Target, a nonstructural protein from Microviridae sp. (possibly a single domain of it): MRYKVFSIRDRATAVYGQPFYSATVGAAVRMFSDEINRKDENSNLYKHPEDFDLYMFGTFDDNTGEFECGPPAQVGVGKDLKV

Starting nanobody (VHH), numbered sequentially along the chain: EVKLVESGGGLVQPGGSLRLSCAASGSLSSFEDVGWYRQTPGKQRDLVADIDDDGAIYYGDSVKGRFTISRDNTKNTVYLQMNSLKPEDTAVYYCYGDRVSGQGYWGQGTQVTVSS

Structure prediction before any mutation:
Amino acid sequence: MRYKVFSIRDRATAVYGQPFYSATVGAAVRMFSDEINRKDENSNLYKHPEDFDLYMFGTFDDNTGEFECGPPAQVGVGKDLKV
Amino acid sequence: EVKLVESGGGLVQPGGSLRLSCAASGSLSSFEDVGWYRQTPGKQRDLVADIDDDGAIYYGDSVKGRFTISRDNTKNTVYLQMNSLKPEDTAVYYCYGDRVSGQGYWGQGTQVTVSS
């Protein structure tokens, strides 16, 4: 199976967070939107949504252990997903 | 081997419309995600629209209500109808798709220029 590889980038530090996997782009965006909007005083995503964006980098194959990555593509903007 | 080939780009005036097509050389029905991204020079590729194998659709915030993605599995083609075009929509538009058992594929891009 191949998974898509994502990371949430913090604009304030210019650093990408730990990579994570999702089966579809829509699922990753929904998770990101849910975290942005989940009330949690310990969550920077919740407190500072304007600083975070979601990126897709490529795929990972769990049979071969191989990544295939290309240029980062922005798939979600935290500022725009805050309700 | 799968190839994605975009067409339909060009020069259009503000407020105009264009329809982009992305022809897949293999079966489109086997793609998990397929969609459109765009890129201006010196910037990252940004998601414009995505449609998954369940038919769920996601649009980038800047194009909601103006652009419509659709897919025709019998023609192995993905479409992007772009209405109410603005100068800020000027970019190279890339088709992207991936399969559960394969890698992701990018097309070569088609230029869309919105200018008077």
């Amino acid at each position: 199976m191949r998974y898509k590889v994502f990371s949430i980038r913090d604009r304030a530090t210019a650093v990408y967070g730990q990579p994570f996997y999702s089966a579809t782009v829509g699922a990753a965006v929904r998770m990101f939107s849910d975290e942005i909007n989940r009330k949690d005083e310990n969550s920077n995503l919740y407190k500072h949504p304007e600083d975070f964006d979601l990126y897709m980098f490529g795929t990972f194959d769990d049979n071969t252990g191989e990544f295939e990555c290309g240029p980062p593509a922005q798939v979600g903007v935290g500022k725009d997903l805050k309700v | 081997e799968v190839k994605l080939v975009e067409s339909g780009g060009g020069l259009v005036q503000p407020g105009g419309s264009l329809r982009l097509s992305c022809a897949a050389s293999g079966s489109l029905s086997s793609f998990e995600d397929v969609g459109w991204y765009r890129q201006t020079p010196g910037k990252q590729r940004d998601l414009v629209a995505d449609i998954d194998d369940d038919g769920a659709i996601y649009y980038g915030d800047s194009v909601k209500g103006r652009f419509t993605i659709s897919r025709d599995n019998t023609k192995n083609t993905v479409y992007l109808q772009m209405n109410s075009l603005k100068p800020e929509d000027t970019a190279v538009y890339y088709c992207y798709g991936d399969r559960v058992s394969g890698q992701g594929y990018w097309g070569q891009g088609t230029q869309v220029t919105v200018s008077s």

The site spans strand, helix and loop residues of the target. The binder's Glu32, Asp33 and Asp98 form salt bridges with target Lys4, while its CDR3 backbone hydrogen-bonds to target Arg2. Binder framework residues lie against target Met56 and the stretch from Ala73 to Val75, and CDR2 meets the helix bearing Val25 and Val29. All structures and outcomes here are computed predictions, untested by experiment. Each variant is built on and compared with the reference, the best design up to that point.

G102F replaces a CDR3 glycine whose backbone hydrogen-bonds to target Arg2. The mutation is predicted to be strongly deleterious. No reliable binding pose emerges, perhaps because the loop needs glycine's flexibility or has no room for a ring.

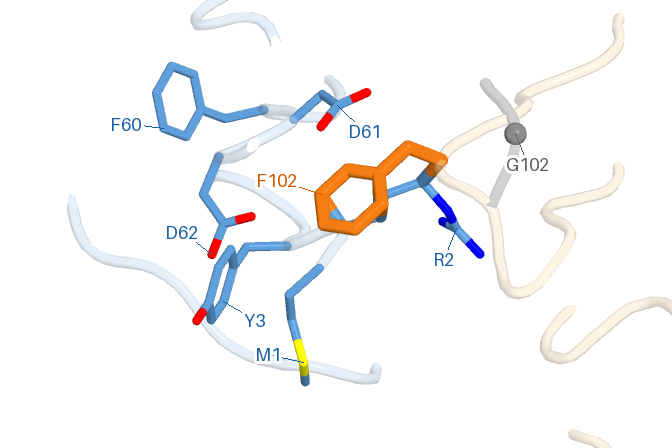
G102F near target Met1, Arg2 and Tyr3, with the old side chain gray, the new one orange and target residues blue. Here and below, any dashes link polar atoms that lie close in one sampled model; some don't hold up in repeat predictions, and the text doesn't count them.

E32K reverses the charge of a CDR1 glutamate that pairs with target Lys4 and rests on Thr24. The modelled interface deteriorates, and the binder's placement becomes uncertain. In this background, trading a salt bridge for a like charge near Lys4 is a plausible cost.

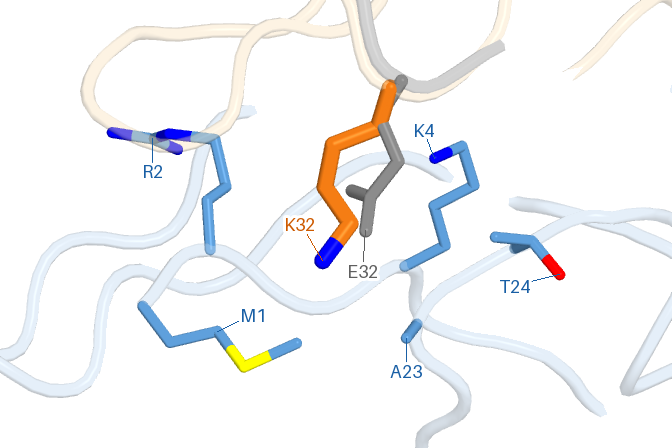
E32K with target Arg2, Lys4, Ala23 and Thr24.

G102Y puts tyrosine in place of the glycine that bonds to target Arg2. This variant is a much poorer predicted binder, with no dependable pose. The hydroxyl offers no rescue, suggesting that bulk or lost backbone freedom troubles both aromatic residues.

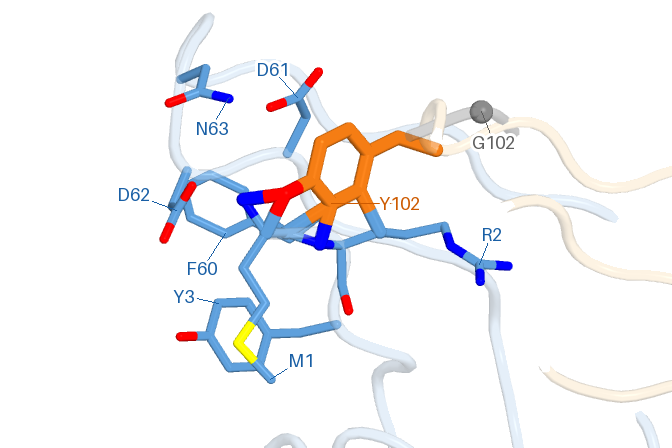
G102Y with target Met1, Arg2, Tyr3 and Phe60.

Q103D changes a CDR3 glutamine that lies against target Glu68. The modelled interaction gets far weaker. Although the pose is unresolved, repulsion between the new carboxylate and Glu68 is a reasonable explanation.

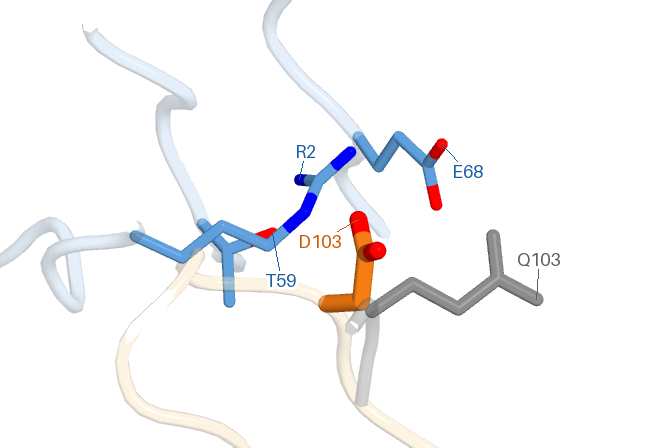
Q103D laid onto the earlier design's pose, with target Arg2, Thr59 and Glu68.

E32R and D33E alter both CDR1 partners of target Lys4. Glu32 also touches target Thr24, while Asp33 contacts Thr24 and Val25 and hydrogen-bonds to the Val25 backbone. The pair is predicted to be deleterious and yields no trustworthy pose. Either the reversed charge or the longer acid could be responsible.

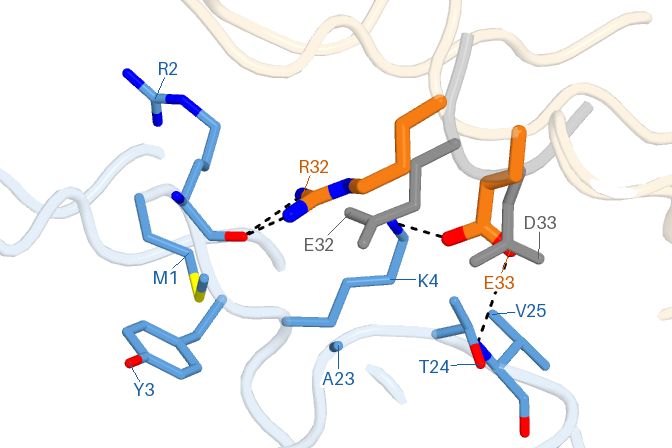
E32R and D33E with target Lys4, Thr24 and Val25.

Y58H and Y96F replace a CDR2 tyrosine resting on target Val29 and a CDR3 tyrosine resting on target Met56. The modelled interface deteriorates sharply. With no settled pose, the imidazole at 58 and the missing hydroxyl at 96 cannot be judged separately.

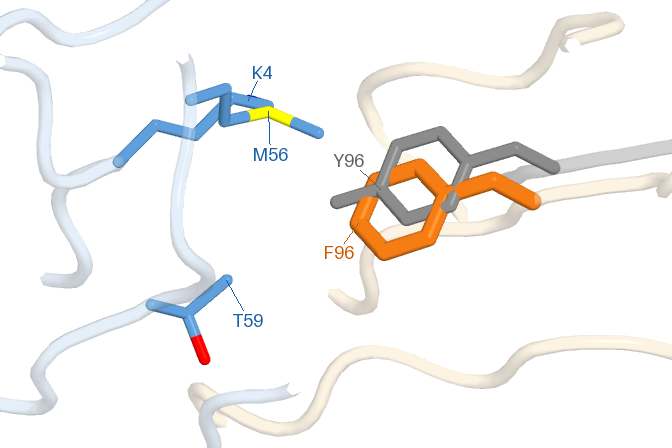
Y96F with target Lys4, Met56 and Thr59.

Y58F removes the hydroxyl from the ring on target Val29, and R99A shortens a CDR3 arginine that only grazes target Arg2. The result is a much poorer predicted binder. Its pose is uncertain, and the original contacts do not explain so large a loss.

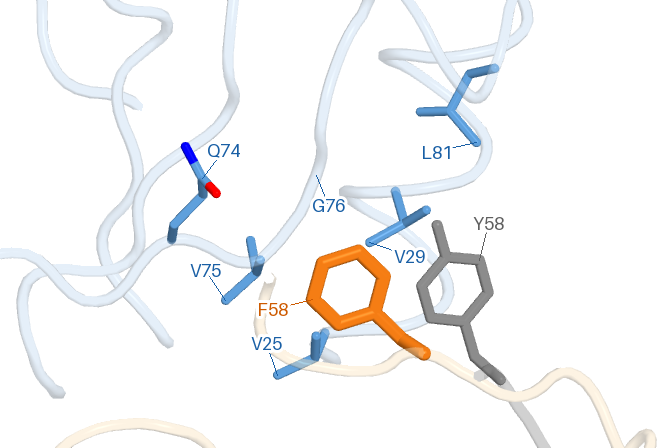
Y58F with target Val25, Val29, Val75 and Leu81.

Y58L makes the contact with target Val29 aliphatic, while D98N neutralizes a CDR3 partner of target Lys4. Together they are predicted to be strongly deleterious, leaving no credible pose. Losing the salt bridge is a likely contributor, though the leucine may also matter.

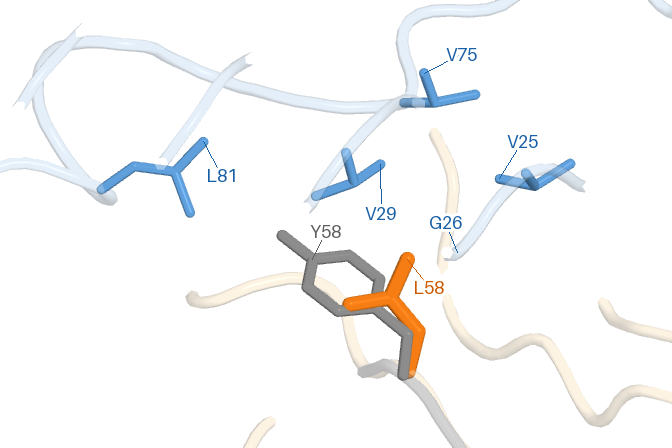
Y58L with target Val25, Gly26, Val29 and Val75.

D33N converts to an amide the acid that engages target Lys4, Thr24 and Val25. The modelled interaction becomes far weaker, and the binder cannot be placed reliably. Asparagine is nearly the same shape as aspartate, so the charge is probably what counts, both for Lys4 and for accepting a hydrogen bond from the Val25 backbone.

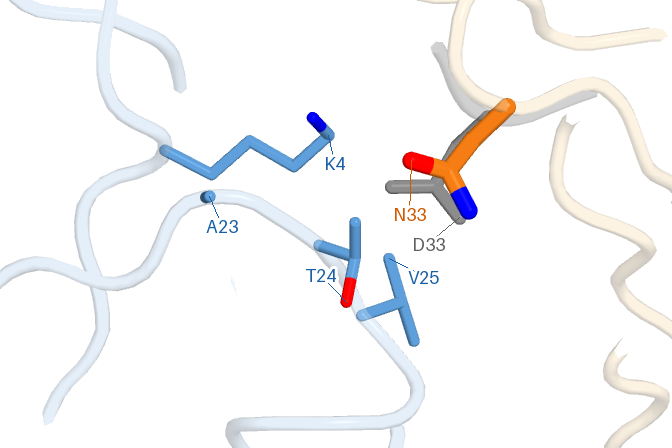
D33N laid onto the earlier design's pose, with target Lys4, Thr24 and Val25.

Y58T exchanges the tyrosine on target Val29 for a small, branched residue. The modelled interface improves, and this variant becomes the reference. Thr58 keeps the Val29 contact, and binder Asp52 now meets target Thr24, so the shorter side chain may let CDR2 settle closer. Histidine, phenylalanine and leucine are all larger, but each came with a second mutation, which limits the comparison.

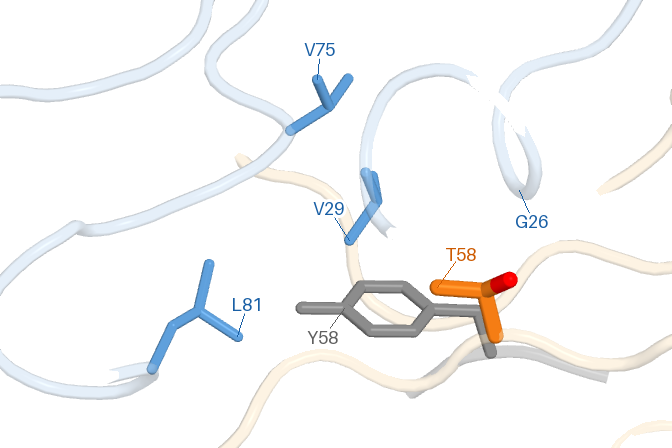
Y58T with target Gly26, Val29, Val75 and Leu81.

S101W enlarges a CDR3 serine that just brushes target Arg2. It is predicted to be deleterious. The tryptophan finds no lasting target contact, so its bulk apparently earns nothing and may disturb the loop.

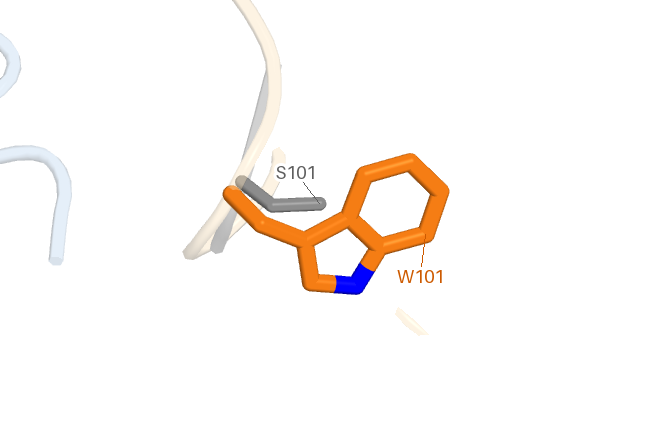
S101W, with no target residue close enough to draw.

D50A trims a CDR2 aspartate lying against target Val25. This variant is a poorer predicted binder. Ala50 still touches Val25, and the backbone of binder Gly104 gains a hydrogen bond to target Glu68. However, binder Glu32 loses its salt bridge with Lys4, Asp33 its packing on Val25, and Tyr37 its contact with Val75. Asp50 may therefore help position the surrounding interface.

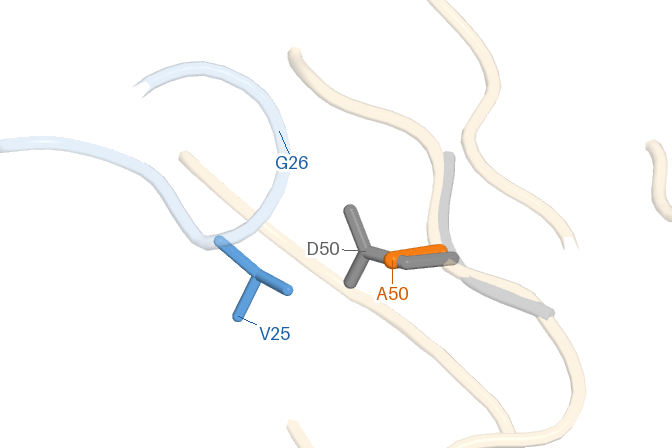
D50A with target Val25 and Gly26.

E32D shortens an acid paired with target Lys4, and V100D replaces a CDR3 valine whose backbone bonds to that of target Arg2. The combination is predicted to be neutral, so the reference stays. Both aspartates make only glancing contacts, and binder Trp106 loses its contact with target Ala73. The two original bonds seem dispensable here, unless extra negative charge near Arg2 and Lys4 compensates.

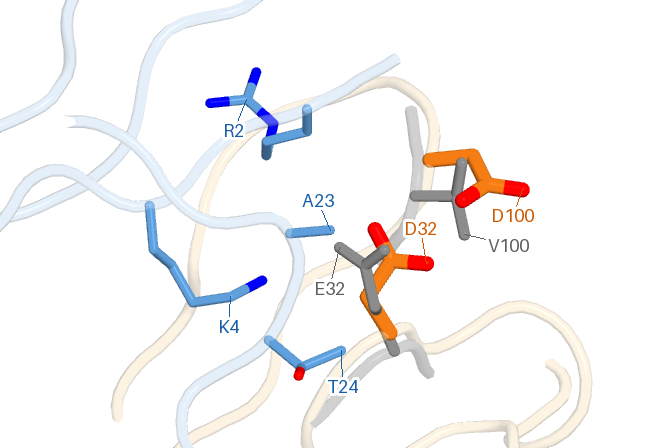
E32D and V100D with target Arg2, Lys4, Ala23 and Thr24.

D52T changes the CDR2 aspartate on target Thr24, and V100I lengthens the valine that bonds to target Arg2. The modelled interaction gets much weaker, with no convincing pose. Losing Asp52 could disturb the fit at Thr24, but neither mutation is isolated.

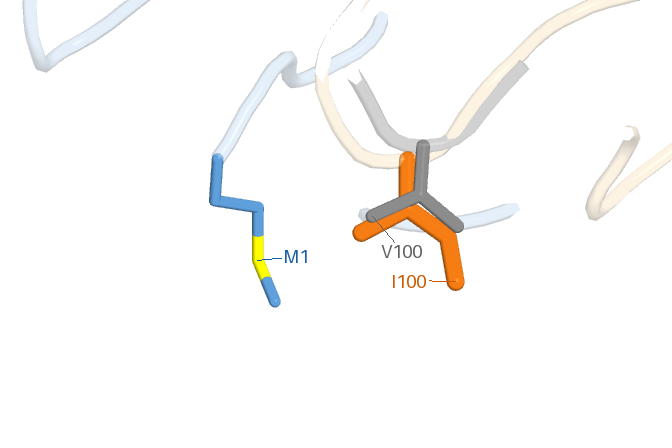
V100I with target Met1.

V100Q makes that same valine polar, while Q103G removes the side chain lying on target Glu68. The pair is predicted to be beneficial, and both mutations enter the reference. Gln100 lightly touches target Met1 and Arg2, and Gly103 skims Arg2, Thr59 and Glu68. These slight contacts do not explain the gain. Glycine may relax the loop without the charge that aspartate brought near Glu68, but the credit cannot be divided.

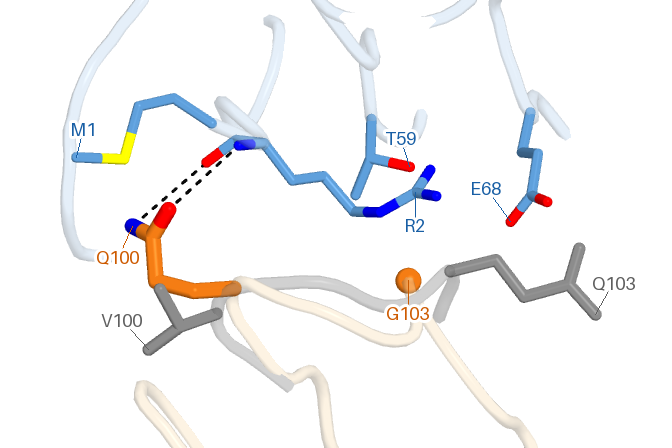
V100Q and Q103G with target Met1, Arg2, Thr59 and Glu68.

E32K again replaces the glutamate paired with target Lys4, this time alongside A56E, at a CDR2 alanine with no persistent target contact. The modelled interface improves, and both are carried forward. Lys32 lies against target Ala23 and Thr24, while Glu56 forms a salt bridge with target Arg30. That new pair may outweigh the lost one. Since E32K alone was deleterious in the starting design, its effect may also depend on the intervening mutations.

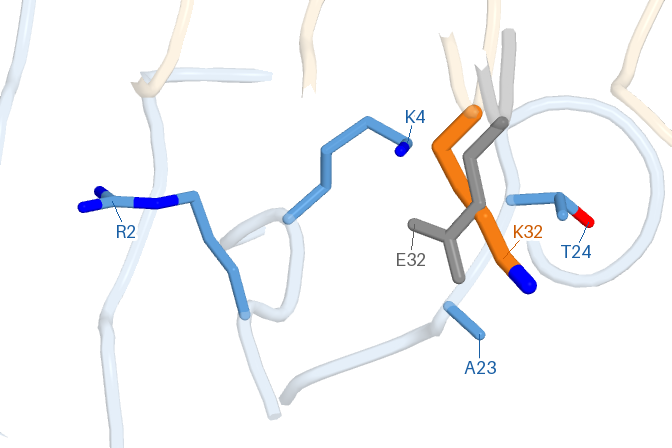
E32K with target Arg2, Lys4, Ala23 and Thr24.

I57K charges a CDR2 isoleucine that makes no regular target contact, and R99D reverses the arginine grazing target Arg2. The modelled interaction is essentially unchanged, and neither is kept. Lys57 stays clear of the target and Asp99 remains marginal, suggesting that both positions are peripheral.

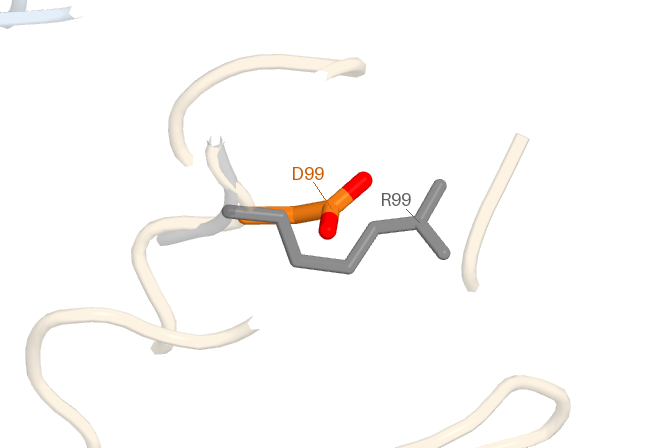
R99D, with no target residue near enough to show.

R99D alone tests the same charge reversal at the fringe of target Arg2. It is predicted to be neutral and is not retained. Asp99 forms no salt bridge, so opposite charges apparently gain little without a close approach.

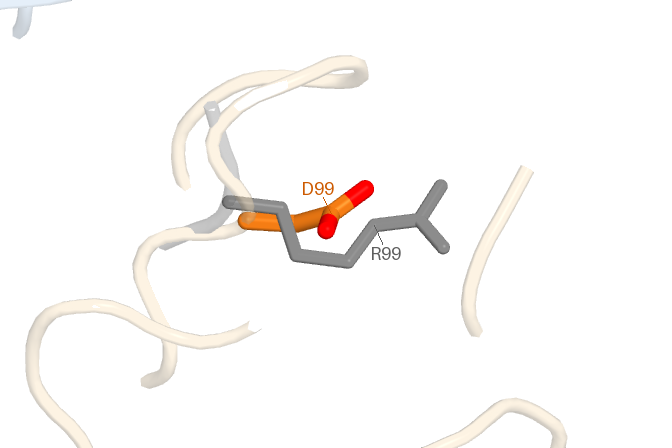
R99D as a single mutation, with no target residue within drawing range.

F31L replaces a CDR1 phenylalanine that has no stable contact with the target. The variant is a poorer predicted binder. Leu31 also stays off the target, and binder Gly102 regains its backbone hydrogen bond to Arg2. The contacts do not account for the loss, although the ring may support the shape of CDR1.

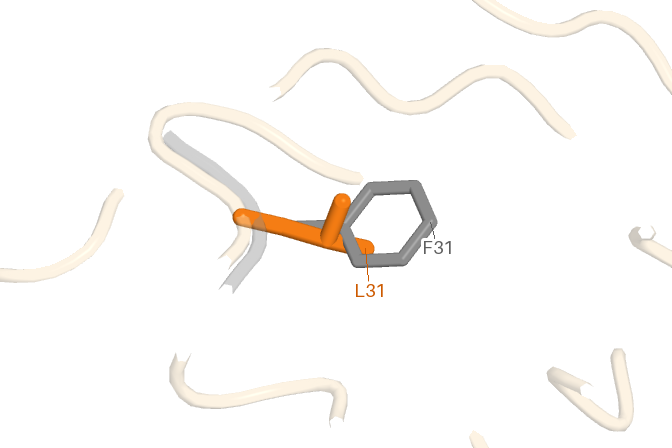
F31L, with no target residue close enough to appear.

The best design carries E32K, A56E, Y58T, V100Q and Q103G. It is a far better predicted binder than the starting nanobody, and its interface is modelled with confidence.

Final sequence: EVKLVESGGGLVQPGGSLRLSCAASGSLSSFKDVGWYRQTPGKQRDLVADIDDDGEITYGDSVKGRFTISRDNTKNTVYLQMNSLKPEDTAVYYCYGDRQSGGGYWGQGTQVTVSS

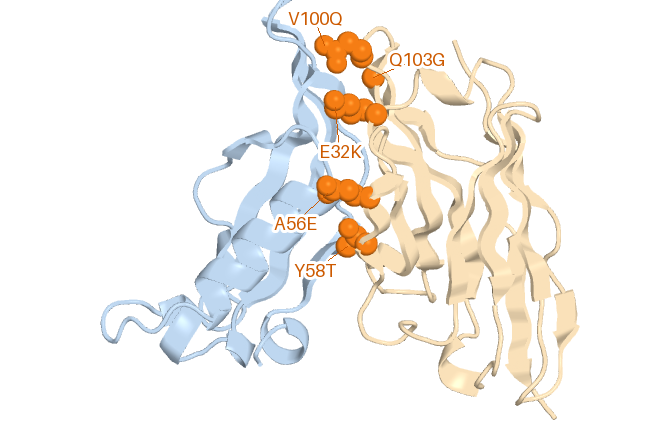
The final complex, with the target pale blue, the binder pale orange and side chains that differ from the start as orange spheres.

The predictions favor a binder that meets this target's basic residues with well-placed acids: Asp33 and Asp98 at target Lys4, and Glu56 at target Arg30. The evidence is clearest for Asp33, which also caps the Val25 backbone. Along that helix, they favor Asp50 against Val25, a compact threonine at 58 against Val29, and probably Asp52 against Thr24. Position 32 can accept lysine in the final setting.

In the modelled complex, binder Tyr37 and Tyr96 cover target Met56, Tyr37 and Trp106 lie on Ala73, and the backbones of Arg45 and Leu47 bond to Gln74, though none of these was changed on its own. Near target Arg2, the predictions favor a slim CDR3, with glycines at 102 and 103 and Gln100 making a backbone hydrogen bond. They argue against aromatic bulk at 101 or 102, aspartate at 103 beside target Glu68, neutralizing Asp33, and trimming Asp50 or Phe31.